The target is the (S)-ureidoglycine aminohydrolase cupin domain-containing protein from Actinomycetota.

Target sequence: MAVHGVEIWVDGANSAGIWQVSPGPSYFRQDENEVIYVLSGRMTVTPDGGEPLDVGAGDIAVFPLGWAGSWVIHETLRKVYITFG

Starting nanobody, numbered sequentially along the chain: QVQLQESGGGLVQPGGSLRLSCAASGFTVGDSLMSWVRQAPGEGREWVSVILPNTDITYYVDSVKGRFTIARDNVKNTLYLLMDSLKSDDTAVYYCAKIELGTGYPGYDYWGQGTQVTVSS

Predicted starting complex, target first:
């Protein structure tokens, strides 16, 4: 899996940027609140103990502080992210 | 300690079938995010399939959908890849991989040594 990212803005605990990742699985445990807007690609996110949710281009997704689960990237995914908290 | 050992590779004609096995120790396969990854000669590693922890939910790269099946046996603590309708493009070293929880980076934390699959006439 290949990861590319640009952090555009940082102010204390808050940040914004662009992130891109090639296909494959990952596991995330969020240590801050994150809102994303997907520019291209598609993925499935499955919170621990929860149901899979498909996320693709044009979608907004929210990952609150403490969210944990699996991400499976199906097509190279490029997103705008905003973290705060 | 986490250990992964792949087996079941070999030489097969196009259209043939193989079953790969990955014997695991030091952790429980059923509770882990487990994946098969392959590397063709001169290529980077390519994700093939994943099975989600504590479920039977599976995903596959598009090029193998309908032909490959990932499965696990929690009693034997073993991950499998059942490969049908093999093509020359499937020639690669196949690795069993485990993703560690809580890192926040995409990637695979533990790998086996791999098993060679060669598809040729």
């Amino acid at each position: 899996m290949a990861v590319h990212g640009v952090e555009i803005w940082v102010d204390g605990a808050n940040s914004a940027g662009i992130w891109q990742v090639s296909p494959g699985p990952s596991y995330f445990r969020q240590d801050e609140n994150e809102v994303i807007y997907v520019l291209s690609g598609r993925m499935t996110v499955t919170p621990d103990g929860g149901e899979p949710l498909d996320v693709g281009a044009g979608d907004i997704a929210v990952f609150p502080l403490g969210w944990a689960g699996s991400w499976v990237i199906h097509e190279t995914l490029r997103k705008v992210y905003i973290t705060f908290g | 300690q986490v250990q992964l050992q792949e087996s079941g590779g070999g030489l097969v004609q196009p259209g043939g079938s193989l079953r790969l096995s990955c014997a695991a120790s030091g952790f429980t396969v059923g509770d882990s995010l487990m994946s098969w990854v392959r590397q063709a000669p001169g290529e980077g590693r390519e994700w093939v399939s994943v099975i989600l922890p504590n479920t039977d939910i599976t995903y596959y790269v598009d090029s193998v959908k309908g032909r490959f099946t990932i499965a696990r046996d929690n009693v034997k603590n073993t991950l499998y890849l059942l490969m049908d309708s093999l093509k020359s493009d499937d020639t690669a070293v196949y690795y069993c991989a485990k993703i560690e929880l809580g890192t926040g980076y995409p990637g695979y934390d533990y790998w086996g040594q791999g098993t060679q699959v060669t598809v040729s006439s």

All structures and binding outcomes here are computed predictions, with no experiments behind them.

## Variant 1: G104Y

Versus the starting design, G104Y is predicted to bind about equally well. The CDR3 glycine only grazes target Y27 and F28, whereas tyrosine makes a backbone hydrogen bond to target W19. Binder L33 and L101 gain packing, but binder P106 loses target W19, so the changes may cancel out. The start remains the running best.

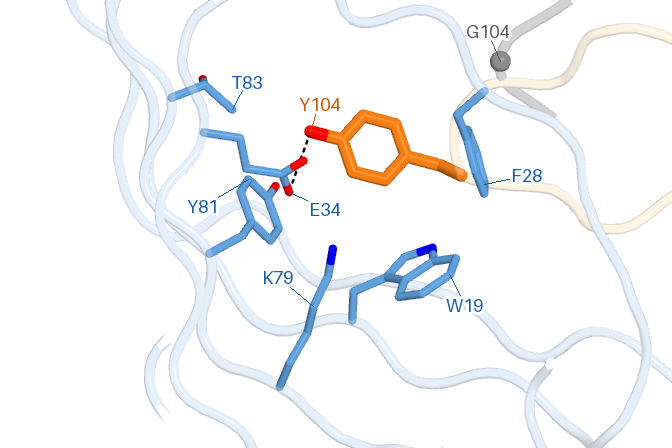
G104Y near target W19, F28 and Y81, with the old binder laid onto the new pose, the old side chain gray, the new one orange and target residues blue. Each close-up shows one of several predicted models, with close polar atoms joined by dashes; the text follows the consensus of the predictions, so the two can differ.

## Variant 2: L52S, Y59H, G102E, P106W

With L52S, Y59H, G102E and P106W, predicted binding is greatly weakened relative to the running best. No reliable pose emerges. The original L52, Y59 and P106 all pack against the target, the proline against hydrophobic M1, V3, W19, V21 and F28. Tryptophan may be too bulky there, but no single replacement can be blamed.

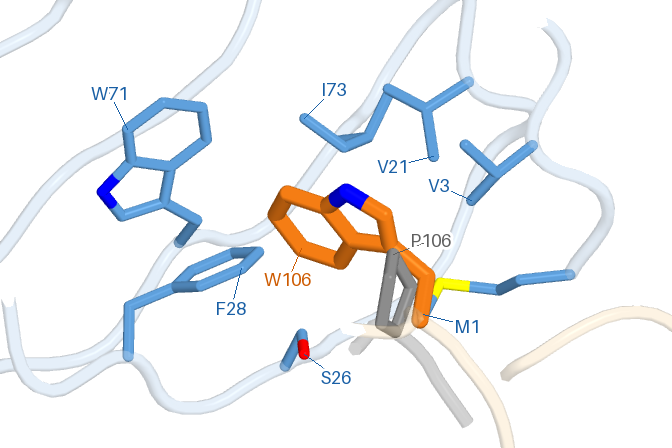
P106W among target M1, V3, V21 and F28.

## Variant 3: L33Q

Relative to the running best, L33Q is expected to bind far worse. The CDR1 leucine rests against target S26, and with glutamine the binder cannot be placed with confidence. A polar amide may be costly to bury here.

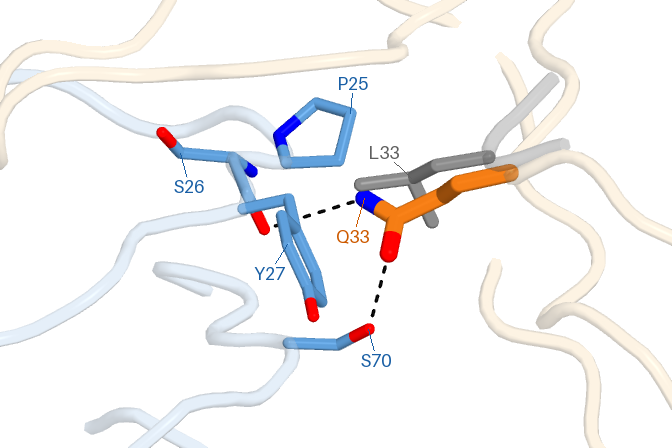
L33Q beside target P25, S26 and Y27.

## Variant 4: Y59L

Versus the running best, Y59L is predicted to bind far worse. The CDR2 tyrosine lies across target strand residues T44, V72 and H74, while the leucine variant has no dependable pose. The shorter, branched side chain probably cannot cover the same surface.

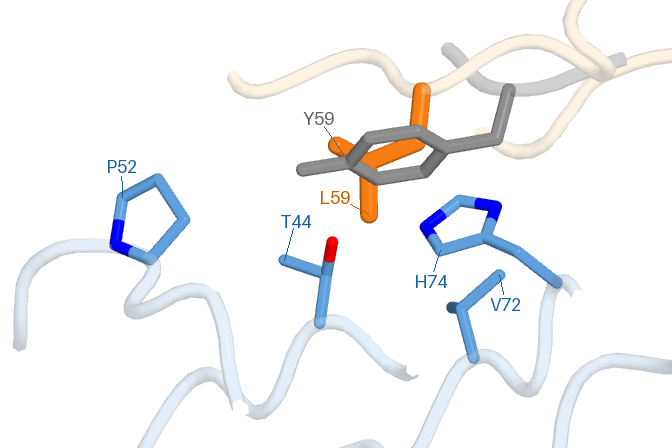
Y59L facing target T44, V72 and H74.

## Variant 5: G30R

With G30R, predicted binding is essentially unchanged relative to the running best. Neither glycine nor arginine makes a lasting target contact from this CDR1 position, which probably explains the tolerance. The replacement is not kept.

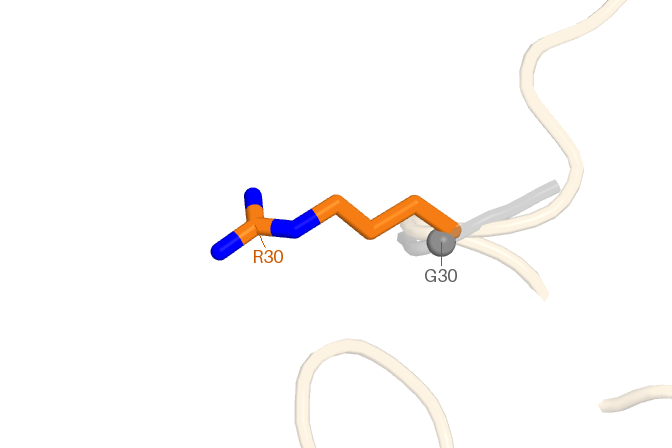
G30R, with no target residue close enough to draw.

## Variant 6: S35R, Y59I, E100F, L101Y

Relative to the running best, the combination of S35R, Y59I, E100F and L101Y is expected to bind far worse. It yields no trustworthy pose. It removes the binder's Y59 ring and enlarges side chains next to target P25 and Y27, so lost packing and crowding are both plausible causes.

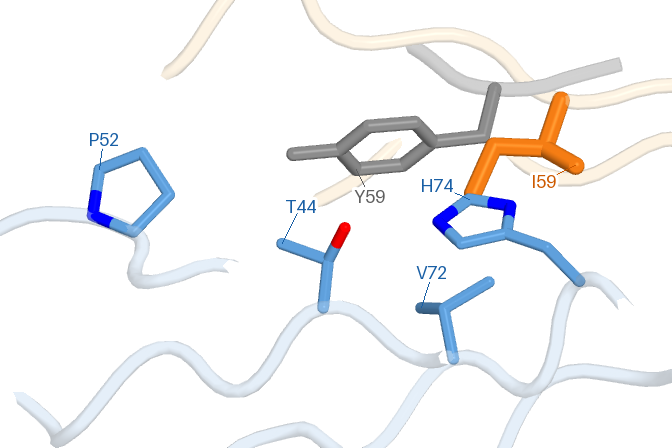
Y59I near target T44, V72 and H74.

## Variant 7: L33S

Versus the running best, L33S is predicted to bind far worse. Replacing the leucine that meets target S26 again leaves the pose uncertain. Since both serine and glutamine fare badly, the position probably needs nonpolar bulk.

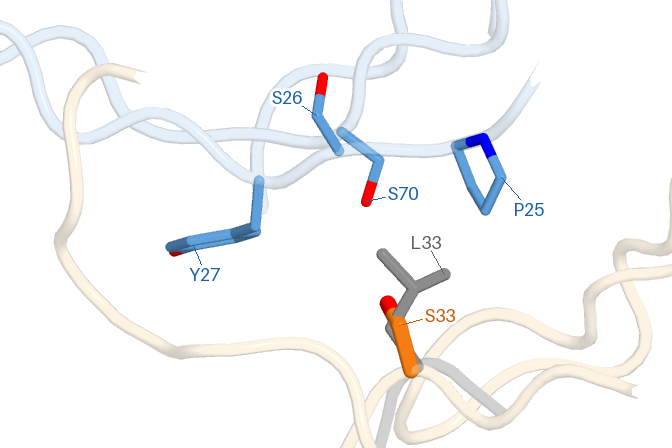
L33S beside target P25, S26 and Y27.

## Variant 8: L101K

With L101K, predicted binding is improved relative to the running best. Like leucine, this CDR3 lysine lies against target Y27, which binder L33 now contacts too. Lysine's hydrocarbon stem may preserve the packing while its charged tip suits partly exposed surroundings. L101K is carried forward.

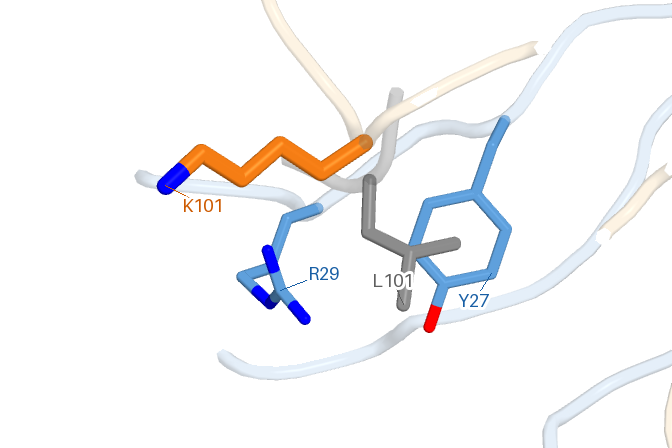
L101K next to target Y27 and R29.

## Variant 9: L52Y, Y59F, I99Y, G107D

Relative to the running best, the combination of L52Y, Y59F, I99Y and G107D is expected to bind far worse. No convincing complex results. Binder I99 and G107 sit by target P25 and S26, where a large ring or a charge may fit poorly. The effects of enlarging binder L52 and removing its Y59 hydroxyl cannot be separated out.

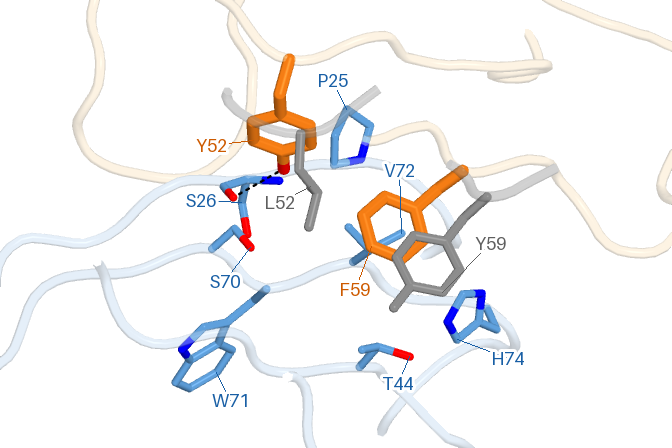
Y59F and L52Y with target T44, S70, V72 and H74.

## Variant 10: S35F

Versus the running best, S35F is predicted to bind far worse. The CDR1 serine only brushes target P25, and phenylalanine presses against it. In the binder's framework, however, W47 loses target V72, D62 loses its salt bridge to target R42, and K65 also parts from that arginine. The ring probably wedges the surfaces apart.

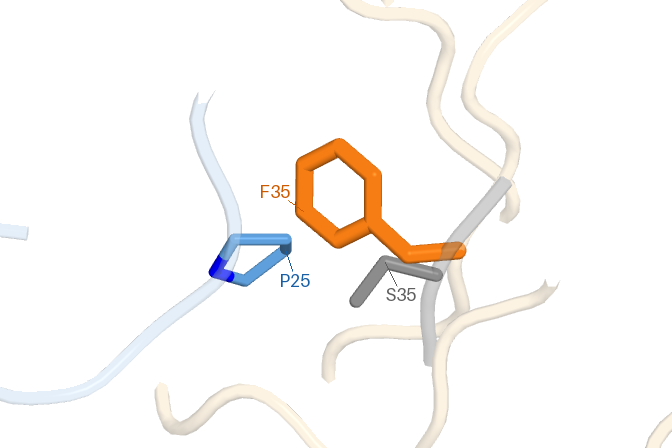
S35F next to target P25.

## Variant 11: D109L

With D109L, predicted binding is weakened relative to the running best. Neither residue contacts the target consistently, yet binder P106 loses its packing with target W19, V21 and F28. An indirect effect on CDR3 shape is possible, though the contacts do not establish the cause.

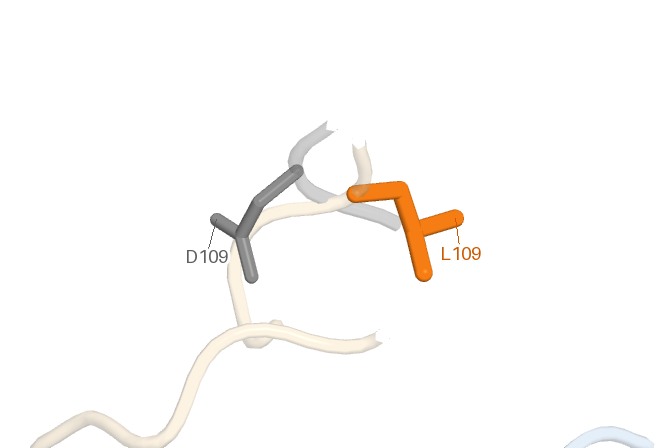
D109L, with no target residue within drawing range.

## Variant 12: I99T

Relative to the running best, I99T is expected to bind better. The CDR3 isoleucine packs against target P25 and S26, whereas threonine only skims P25 and Y27. Binder L33 also loses target S26. These losses do not explain the gain, though a smaller side chain might let the loop settle more easily. I99T joins L101K in the running best.

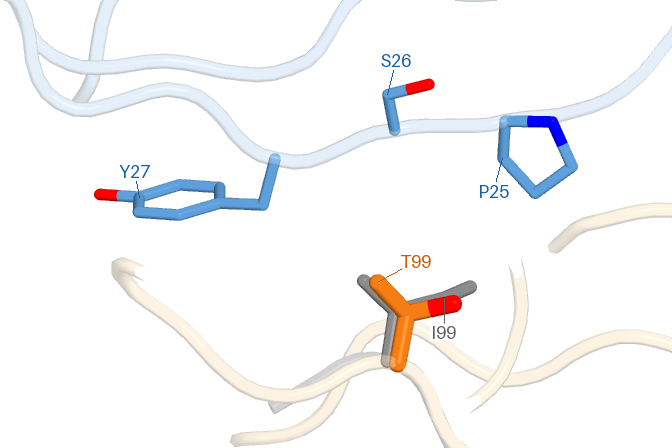
I99T beside target P25, S26 and Y27.

## Variant 13: Y105R

Versus the running best, Y105R is predicted to bind about equally well. The CDR3 tyrosine's packing against target V3 gives way to a light touch on target F28, suggesting that the V3 contact contributes little. Tyrosine stays in the running best.

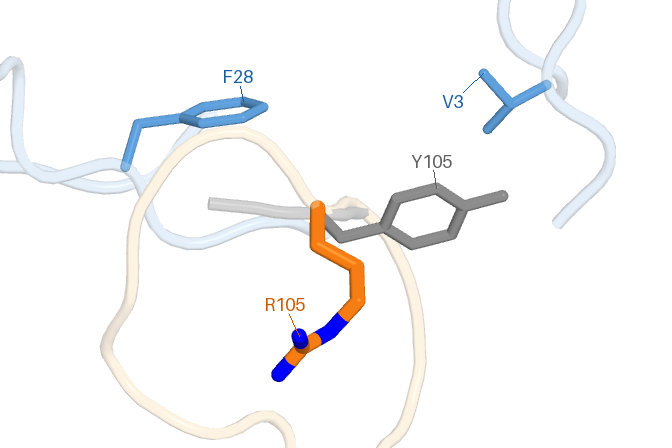
Y105R near target V3 and F28.

## Variant 14: Y105W

With Y105W, predicted binding is about unchanged relative to the running best. Tryptophan meets target V3 as tyrosine does, and its larger ring appears to add nothing. It is not adopted.

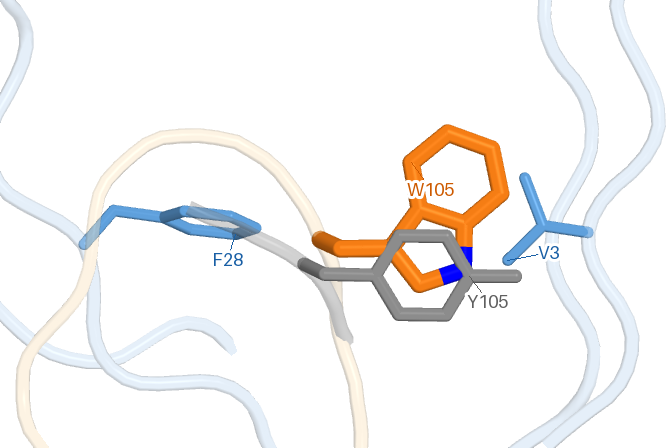
Y105W near target V3 and F28.

## Variant 15: Y59I

Relative to the running best, Y59I alone is expected to bind worse. Isoleucine retains target T44 and V72 but loses H74, and binder V50 slips off target V72. Binder W47 picks up target H74, and binder D62 moves away from the like charge of target E75, but these apparently do not compensate. Tyrosine's reach and flat face again seem important.

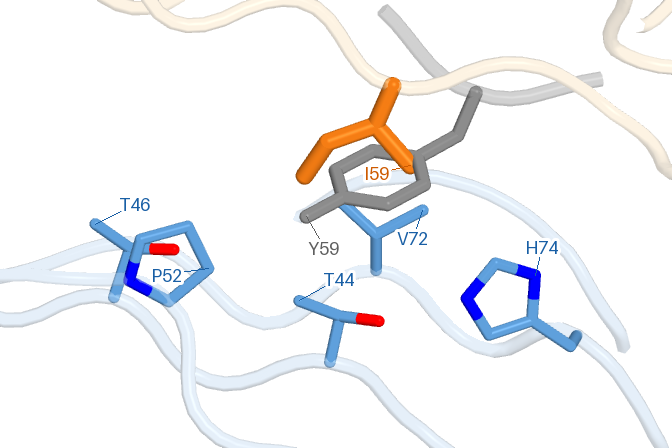
Y59I facing target T44, V72 and H74.

## Variant 16: S35M

Versus the running best, S35M is predicted to bind worse. Methionine turns serine's faint contact with target P25 into packing, and binder L33 regains target S26. However, binder W47 and V50 both lose target V72, and the salt bridge from binder D62 to target R42 breaks. As with phenylalanine, added bulk seems to displace neighboring contacts.

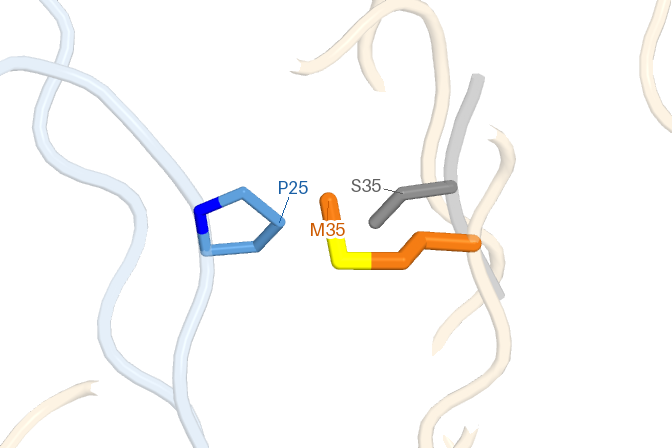
S35M next to target P25.

## Variant 17: Y59G, Y105F, P106L, Y108V

With Y59G, Y105F, P106L and Y108V, predicted binding is greatly weakened relative to the running best. The pose is too uncertain to interpret. The binder gives up its Y59 ring, the rigid P106 and the Y108 ring that lies on target M1 and P25. Earlier variants make the loss of Y59 a likely contributor, but it is not isolated here.

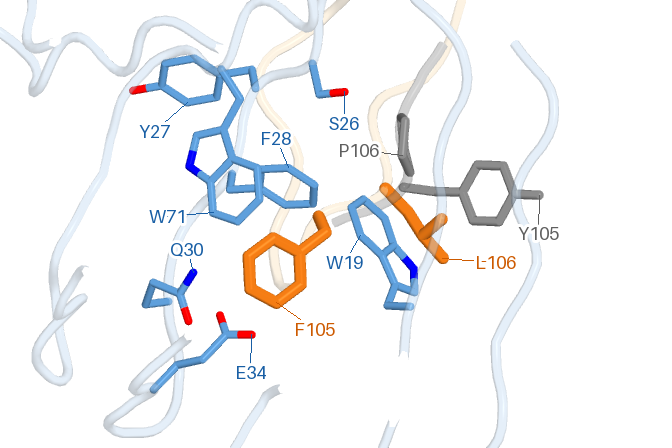
P106L and Y105F near target W19, Y27 and F28, with the variant laid onto the earlier design's pose.

## Variant 18: I57Y, T103V, Y105R, D109I

Relative to the running best, the combination of I57Y, T103V, Y105R and D109I is expected to bind better. In CDR2, Y57 keeps isoleucine's contact with target P52, adds packing against T46 and hydrogen-bonds to E51, as suits a long ring with a polar tip.

In CDR3, position 103 shifts its light contact from target Y27 to R29 and D31. Binder R105 leaves target V3 to graze Y27 and F28, and position 109 still has no steady partner. Binder K101 gains target F28, and binder G104 forms a backbone-to-backbone hydrogen bond with target R29. Binder P106 trades target M1, V3 and W19 for S26. Both Y57 and the rearranged loop may help, but no replacement can be credited alone. All four are kept.

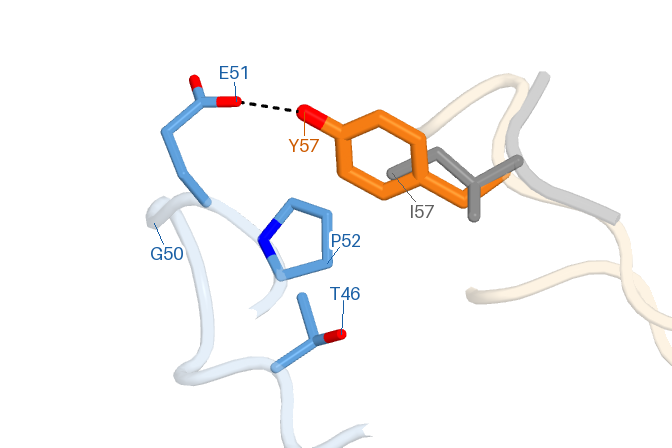
I57Y beside target T46, E51 and P52.

## The final design

The overall best is variant 18, carrying I57Y, I99T, L101K, T103V, Y105R and D109I. It is predicted to bind far better than the start, with a confidently modelled interface.

Final sequence: QVQLQESGGGLVQPGGSLRLSCAASGFTVGDSLMSWVRQAPGEGREWVSVILPNTDYTYYVDSVKGRFTIARDNVKNTLYLLMDSLKSDDTAVYYCAKTEKGVGRPGYIYWGQGTQVTVSS

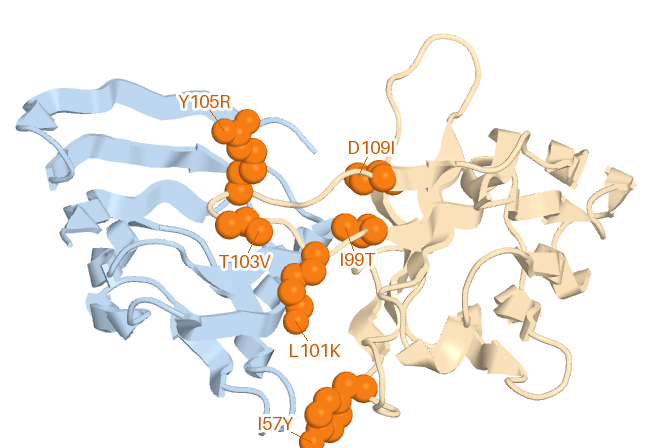
The whole final complex, with the target pale blue, the binder pale orange and side chains that differ from the start as orange spheres.

## What the target wants

The predictions favor aromatic and nonpolar side chains laid over the target's strands. Binder Y59 covers target T44, V72 and H74, binder W47 and V50 meet target P25 and V72, and binder L33 rests on target P25 and Y27. Binder L52 and Y57 share target T46, with the tyrosine also bonding to target E51. The binder's acidic D62 pairs with target R42.

In CDR3, the predictions prefer threonine to isoleucine at 99 and lysine to leucine at 101. In the final model, that lysine packs against target Y27 and F28 and forms a salt bridge with target D48. Binder G102, G104 and G107 hydrogen-bond backbone to backbone along the target's Y27 to R29 stretch, which suggests keeping these glycines. Binder positions 30 and 105 tolerate the replacements tried.

The predictions disfavor polar side chains at binder position 33, aliphatic substitutes for Y59, and bulk at position 35, where closer packing against target P25 comes with lost contacts to target V72 and R42.